# Nanobody mutations at the interface with YMR310C

The target was the putative methyltransferase YMR310C from Saccharomyces cerevisiae.

Target sequence: MSSTRKFKKVEKPLSQTRHYSLCIPTTLVSDCRNLSQITHKVYQVAKFASLFNVSEVVILEDNSQVDATKKKISTAKLILALLQYFVTPPYLRNTVFNEKFRPYLTAASKLPRLSTLPFTRYQKQDHGRYREGLTIKMQKPTLARKKIGKVFKQTKYINIGKSKALALQSQLVPINARVTIDTITRKIVSPQEAYGDFTGLDSQYGYYTRIASSFTDLFMKGPLKEGYTQSVYVPLTTRDTSIPELSSLPTAETNPHILLVFSTWDTLARAFKLDQDQFVDCQGPQEFFDAQLPCPVSNSDVADAIPMTLTTLSTVF

Starting nanobody, numbered sequentially along the chain: DVQLVESGGGLVQPGGSLRLSCAASGFTFSNYAVGWFRQAPGKEREFIGSISGSGKSFWYAVSEKGRFTISRDNSKNTLYLQMNSLRPEDTAVYYCAAQRGRIRPNGYDYWGQGTLVTVSS

Co-folded model of the target and the binder:
């Protein structure tokens, strides 16, 4: 089973705050020589995305890089699987990840669990009432087989990492979805209700992840139907652009969703070129950003730029 | 008050053409990127294309490029959608939308009420 799943778009985030989406390029790992180095780089992204309650991490494909590791899966799919792994409860990992991904997740299993995540690693601190689960297929009655091609897409059963699945009291929910459960009432609850500070976009705790295969995918295939409130370019090298410097962020009361694009200009230009037949007379990627931030450090690595940028946004803006 | 009002919808035969208009008021039209969307019954709202405030830059959804043309007349505060070679699957409610700032496929703050386009023989 592939680790890639299509996410349903959401009407609005579950929490009332500034929501950040991070866009990171696959060139993030271009200087990595092996799987262990790739894994560690992605772990740094996951760690800081979780620490700062980031709502989404988007992987922008950049096919210009040479893959020194000679692996059988694409760099984007590897980064995606690793990002998902680090926010998946340990007791769900064997169910969530296809056996084909096991060789690629070996180094990840040896890294510390992210201490800011409330599930299993720190269940005692959440009093054991709330638990992350995975909705699983319900057994179908014999009569249901008569409707060939119609699959039961809803269920009341949740895998919570115990010997028996938890049955929901009175809800039916889509299968193969991460959910937060109140184990006492046997109801799906919002992660905010269960844990307080919630950063995800739906009924699961942790950032949403996706791959953007092109520039238009970055903007069109995000998790919210209404898209991003503001898009901000975060350059990794000093460069003149016509993008205005960021002067303010929308207030938390407006529940904004802000896209932060960590990239070199060349990566953006290549991604833009892939979709240029959709654009008429556009001068380039700069026309799609509302603002930019100063380059935090000359020749910044994406994994380092993320916490620097998020700290600046939380303390200065 | 910001208003966007679509017009020009109606019944048209397959292969026909239709021109939709969107009249804007209550804001400085040239400062806003504007776009067209549509929603067929039982389906999610779909991006058709958008045009920058200056009218010089365009973004079209791949599925509609070549058949649909977006334009604007900033002196009349009006956005247009020229639809050619219409097919029954183009039947939908068509909306215009506006957002201050840069051209984009989503994140629009202001929406019209829509105009119905029906393509049938």

All structures and binding outcomes here were computed predictions, and none was measured in an assay.

## CDR3 positions 102 and 105

Let's talk about the first step, R102E: it was predicted to hurt binding severely. The nanobody's R102 had rested against target residues E287, F288 and F289 and hydrogen-bonded to the backbone of F289. With glutamate there, the complex could not be modelled reliably. Repulsion from the target's acidic E287 and D290 was a plausible cause, and the starting design remained the parent sequence.

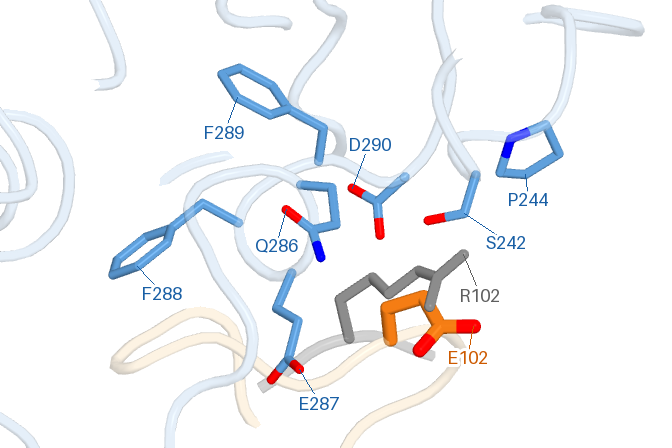
R102E, with the old side chain in gray, the new one in orange and target residues including E287, F288, F289 and D290 in blue. Each close-up shows one of several predicted models, with close polar atoms joined by dashes; the discussion ignores those that don't recur across predictions.

R102A probably made little difference to binding, according to the prediction. Alanine still touched the target's F288 and F289, and although the hydrogen bond to F289 went, its backbone bonded to D290. Next door, the nanobody's I103 gained a backbone hydrogen bond with target E287. The long, positive arginine therefore seemed dispensable, but the mutation was not kept.

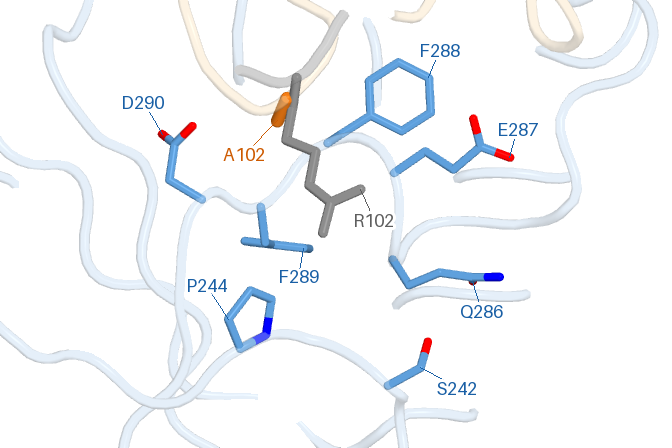
R102A beside target residues E287, F288, F289 and D290.

In silico, R102S raised the expected affinity for the target. Serine made the same contacts as alanine, and I103 again bonded to the target's backbone, but the hydroxyl added a hydrogen bond to target D290. Because alanine had brought no gain, this small polar group facing a carboxylate was the likeliest source of the improvement. R102S entered the parent sequence.

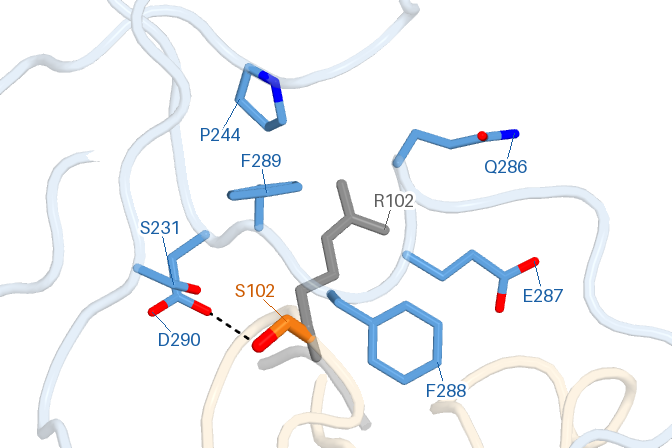
R102S among target residues S231, E287, F288, F289 and D290.

The next step was P105V, which was predicted to hurt binding badly. The nanobody's P105 had sat against F219 and M220 on a target helix, whereas the valine variant yielded no trustworthy binding arrangement. Valine is also hydrophobic, so the loss suggested a need for proline's ring, which restricts the backbone and may have held CDR3 in shape. Proline stayed.

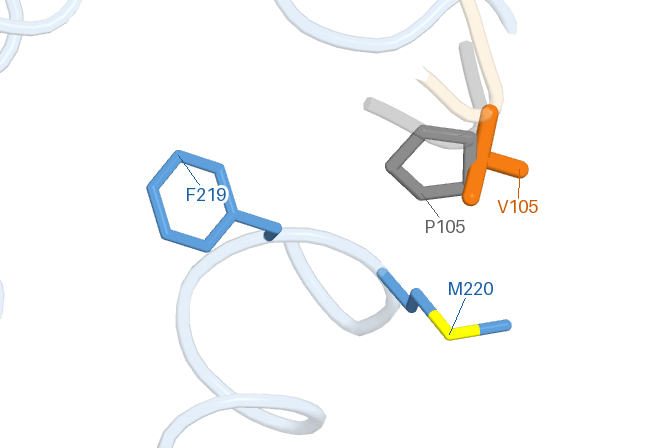
P105V next to target residues F219 and M220.

## CDR2 positions 58 and 59

W59R probably impaired binding, judging by the model. The nanobody's W59 had lain against target T216, M220, Q278, F279 and F288, with a hydrogen bond to Q278. In the mutant the nanobody docked differently, and arginine formed a salt bridge with target E287 and a hydrogen bond to the backbone of D281. A charge apparently suited the original, largely hydrophobic patch poorly, and the mutation was dropped.

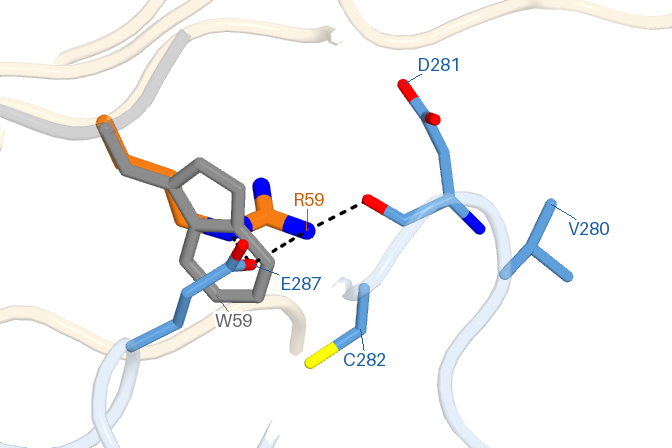
W59R, with the old binder laid onto the new pose, near target residues V280, D281, C282 and E287.

In silico, W59F raised predicted affinity by a large margin. Phenylalanine touched the same target residues as tryptophan and gave up the hydrogen bond to Q278, so the contacts alone did not explain the gain. A smaller, wholly nonpolar ring may simply have fitted the patch better. W59F joined R102S in the parent sequence.

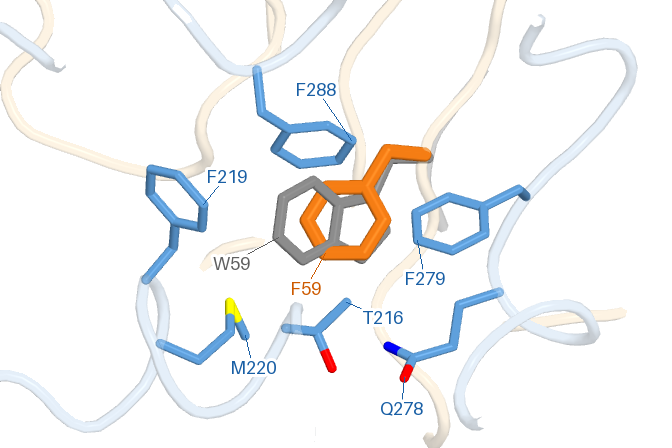
W59F surrounded by target residues T216, F219, M220, Q278, F279 and F288.

Let's talk about F58V, which left predicted binding about where it had been. Both phenylalanine and valine touched the target's V280 and made a backbone-to-backbone hydrogen bond with it. Such a bond requires no particular side chain, which may be why the ring was expendable. New CDR3 contacts with target Y228 and F288 brought no net benefit, and F58 was retained.

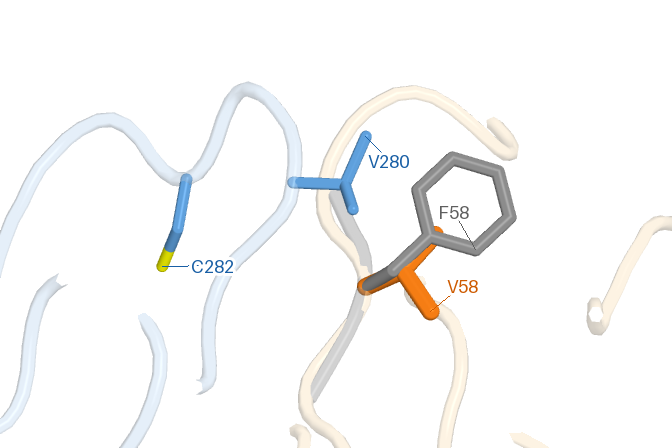
F58V alongside target residues V280 and C282.

F59H probably impaired binding, and the predicted loss was large. Histidine kept contact with target F279 and F288 and hydrogen-bonded to Q278, but it no longer touched T216 or M220. Its smaller, more polar ring seemed to cover the patch less well. Tryptophan and histidine had both bonded to Q278 and both trailed phenylalanine, suggesting that nonpolar fit mattered more here than that hydrogen bond. The parent sequence kept F59.

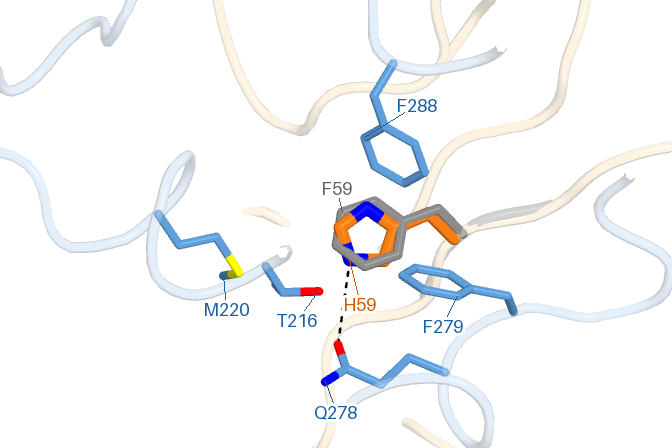
F59H with target residues T216, M220, Q278, F279 and F288.

## CDR3 positions 104 and 106, with CDR2 positions 56 and 58

In silico, N106S raised expected affinity slightly. The nanobody's N106 had leaned on target G227 and hydrogen-bonded to the backbones of F219 and Y228. Serine preserved the interactions with G227 and Y228 while losing the bond to F219. No new contact accounted for the small gain, though a shorter side chain may have sat more easily against this target loop. N106S was carried forward.

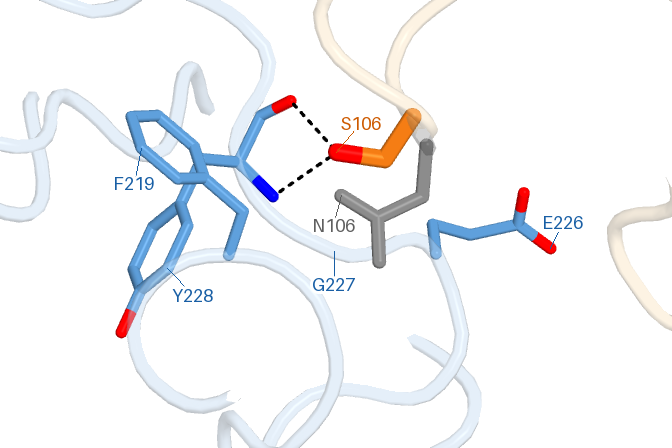
N106S near target residues F219, E226, G227 and Y228.

The next step paired two mutations, F58I+R104K, and it hardly changed predicted binding. Isoleucine maintained the backbone bond and packing with target V280, as valine had. The nanobody's R104 had touched target Q230, bonded to the backbone of T229 and formed a salt bridge with D290. Lysine lost the T229 bond but kept the other interactions and also reached target F219. Both replacements looked tolerable, although their separate effects were unknown, and neither was adopted.

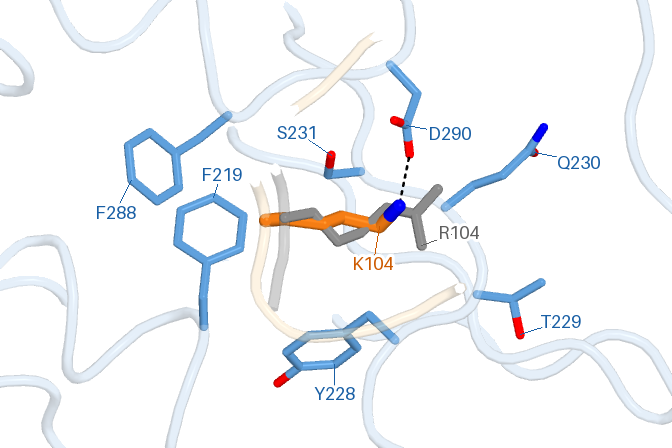
R104K among target residues F219, T229, Q230 and D290.

S106H probably weakened binding, by the model's estimate. Histidine lay against target E226 and G227 but lacked serine's hydrogen bond to the backbone of Y228. Contacts also shifted around the nanobody's S57 and Y60. The ring may have been too bulky to place a polar atom where serine and asparagine could, and S106 remained in the parent sequence.

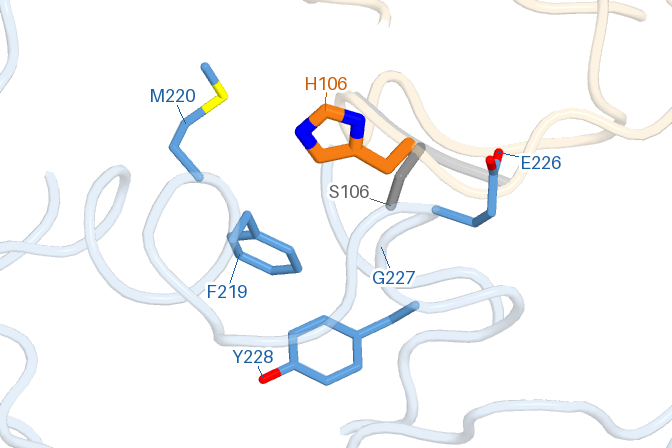
S106H beside target residues F219, E226, G227 and Y228.

In silico, K56M+R104M did not appreciably alter expected affinity. The nanobody's position 56 only grazed the target's V280 to Q283, whether as lysine or methionine. M104 gave up the salt bridge with target D290 and the bond to T229, lying instead against F219, Y228, Q230 and S231. The salt bridge between nanobody R45 and target E226 also disappeared. Added packing may have offset the lost polar interactions, but the mutations were not tested separately. The parent sequence was unchanged.

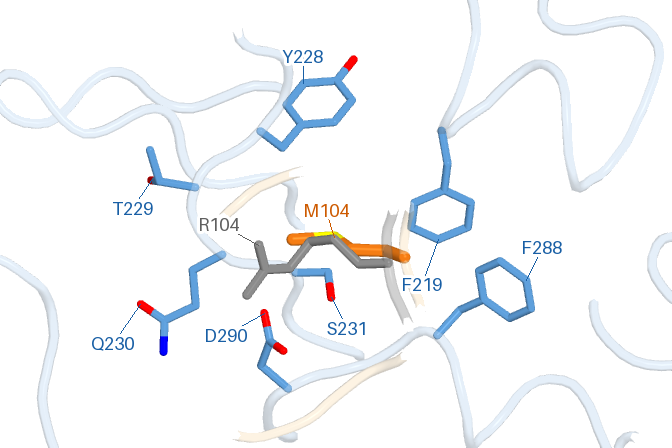
R104M with target residues F219, Y228, Q230, S231 and D290.

## Position 106 with positions 59 and 102

Let's talk about F59W+S106H: the pair was predicted to hurt binding greatly. Tryptophan regained its hydrogen bond to target Q278, while histidine again failed to bond to the backbone of target Y228. The nanobody's framework residues E44 and R45 also lost their salt bridges with target K225 and E226. W59 and H106 had each fared worse in single comparisons, so both plausibly contributed. The pair was discarded.

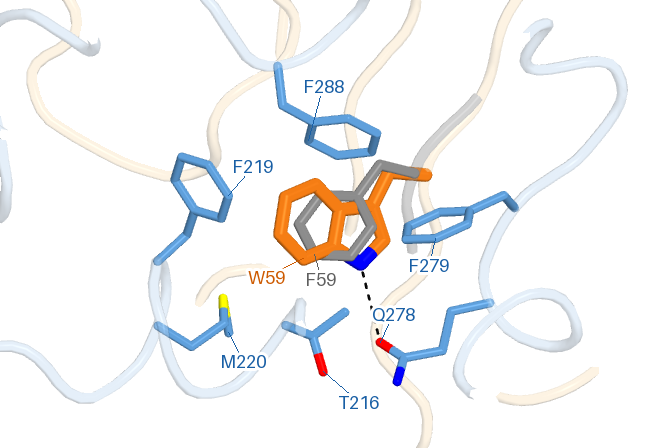
F59W amid target residues T216, M220, Q278, F279 and F288.

S102N+S106Y probably impaired binding, as modelled. N102 still hydrogen-bonded to target D290 and added bonds to the backbones of F288 and F289, but it packed only against F288. Y106 touched target F219, G227 and Y228 without serine's hydrogen bond, and the nanobody's F47 lost contact with target M220. The result echoed the trouble with a ring at position 106, although neither mutation could be blamed alone. Both serines stayed.

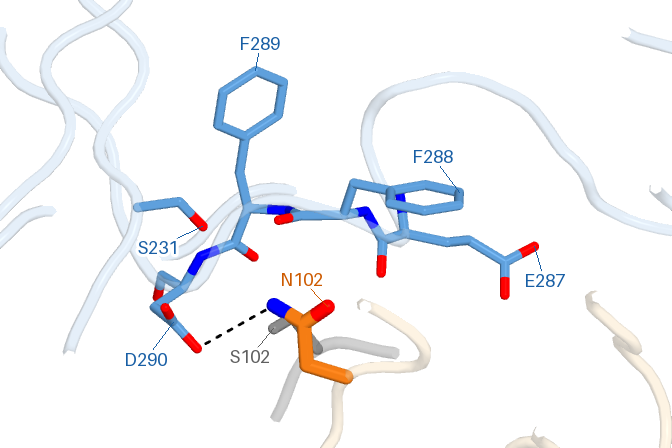
S102N near target residues S231, E287, F288, F289 and D290.

## The whole interface

The best design overall carried W59F+R102S+N106S. It was predicted to bind far better than the starting nanobody, and its interface was modelled with confidence.

Final sequence: DVQLVESGGGLVQPGGSLRLSCAASGFTFSNYAVGWFRQAPGKEREFIGSISGSGKSFFYAVSEKGRFTISRDNSKNTLYLQMNSLRPEDTAVYYCAAQRGSIRPSGYDYWGQGTLVTVSS

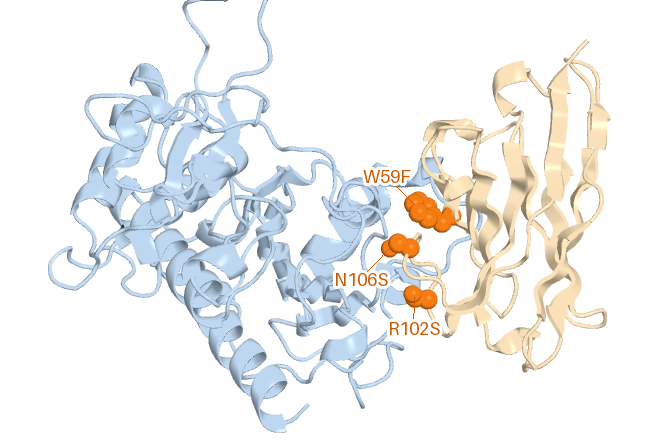
The final complex, with the target in pale blue, the nanobody in pale orange and the side chains changed by W59F+R102S+N106S as orange spheres.

The predictions favored a binder that met this target's hydrophobic residues with well-fitted rings and its loops with small polar side chains. Position 59 did best as phenylalanine, against target T216, M220, Q278, F279 and F288, and proline was strongly preferred to valine at 105, against target F219 and M220. Serine was favored at 102, where it bonded to target D290, and more modestly at 106, where it bonded to the backbone of target Y228.

Around these positions, the nanobody's F58, Y60 and I103 made backbone hydrogen bonds with target V280, Q278 and E287, respectively, and its E44 and R45 formed salt bridges with target K225 and E226. Position 58 accepted other hydrophobic side chains, and in paired mutations 56 accepted methionine and 104 lysine or methionine. The predictions argued against glutamate at 102, against arginine, histidine or the larger tryptophan at 59, against giving up the proline at 105, and against bulky rings at 106.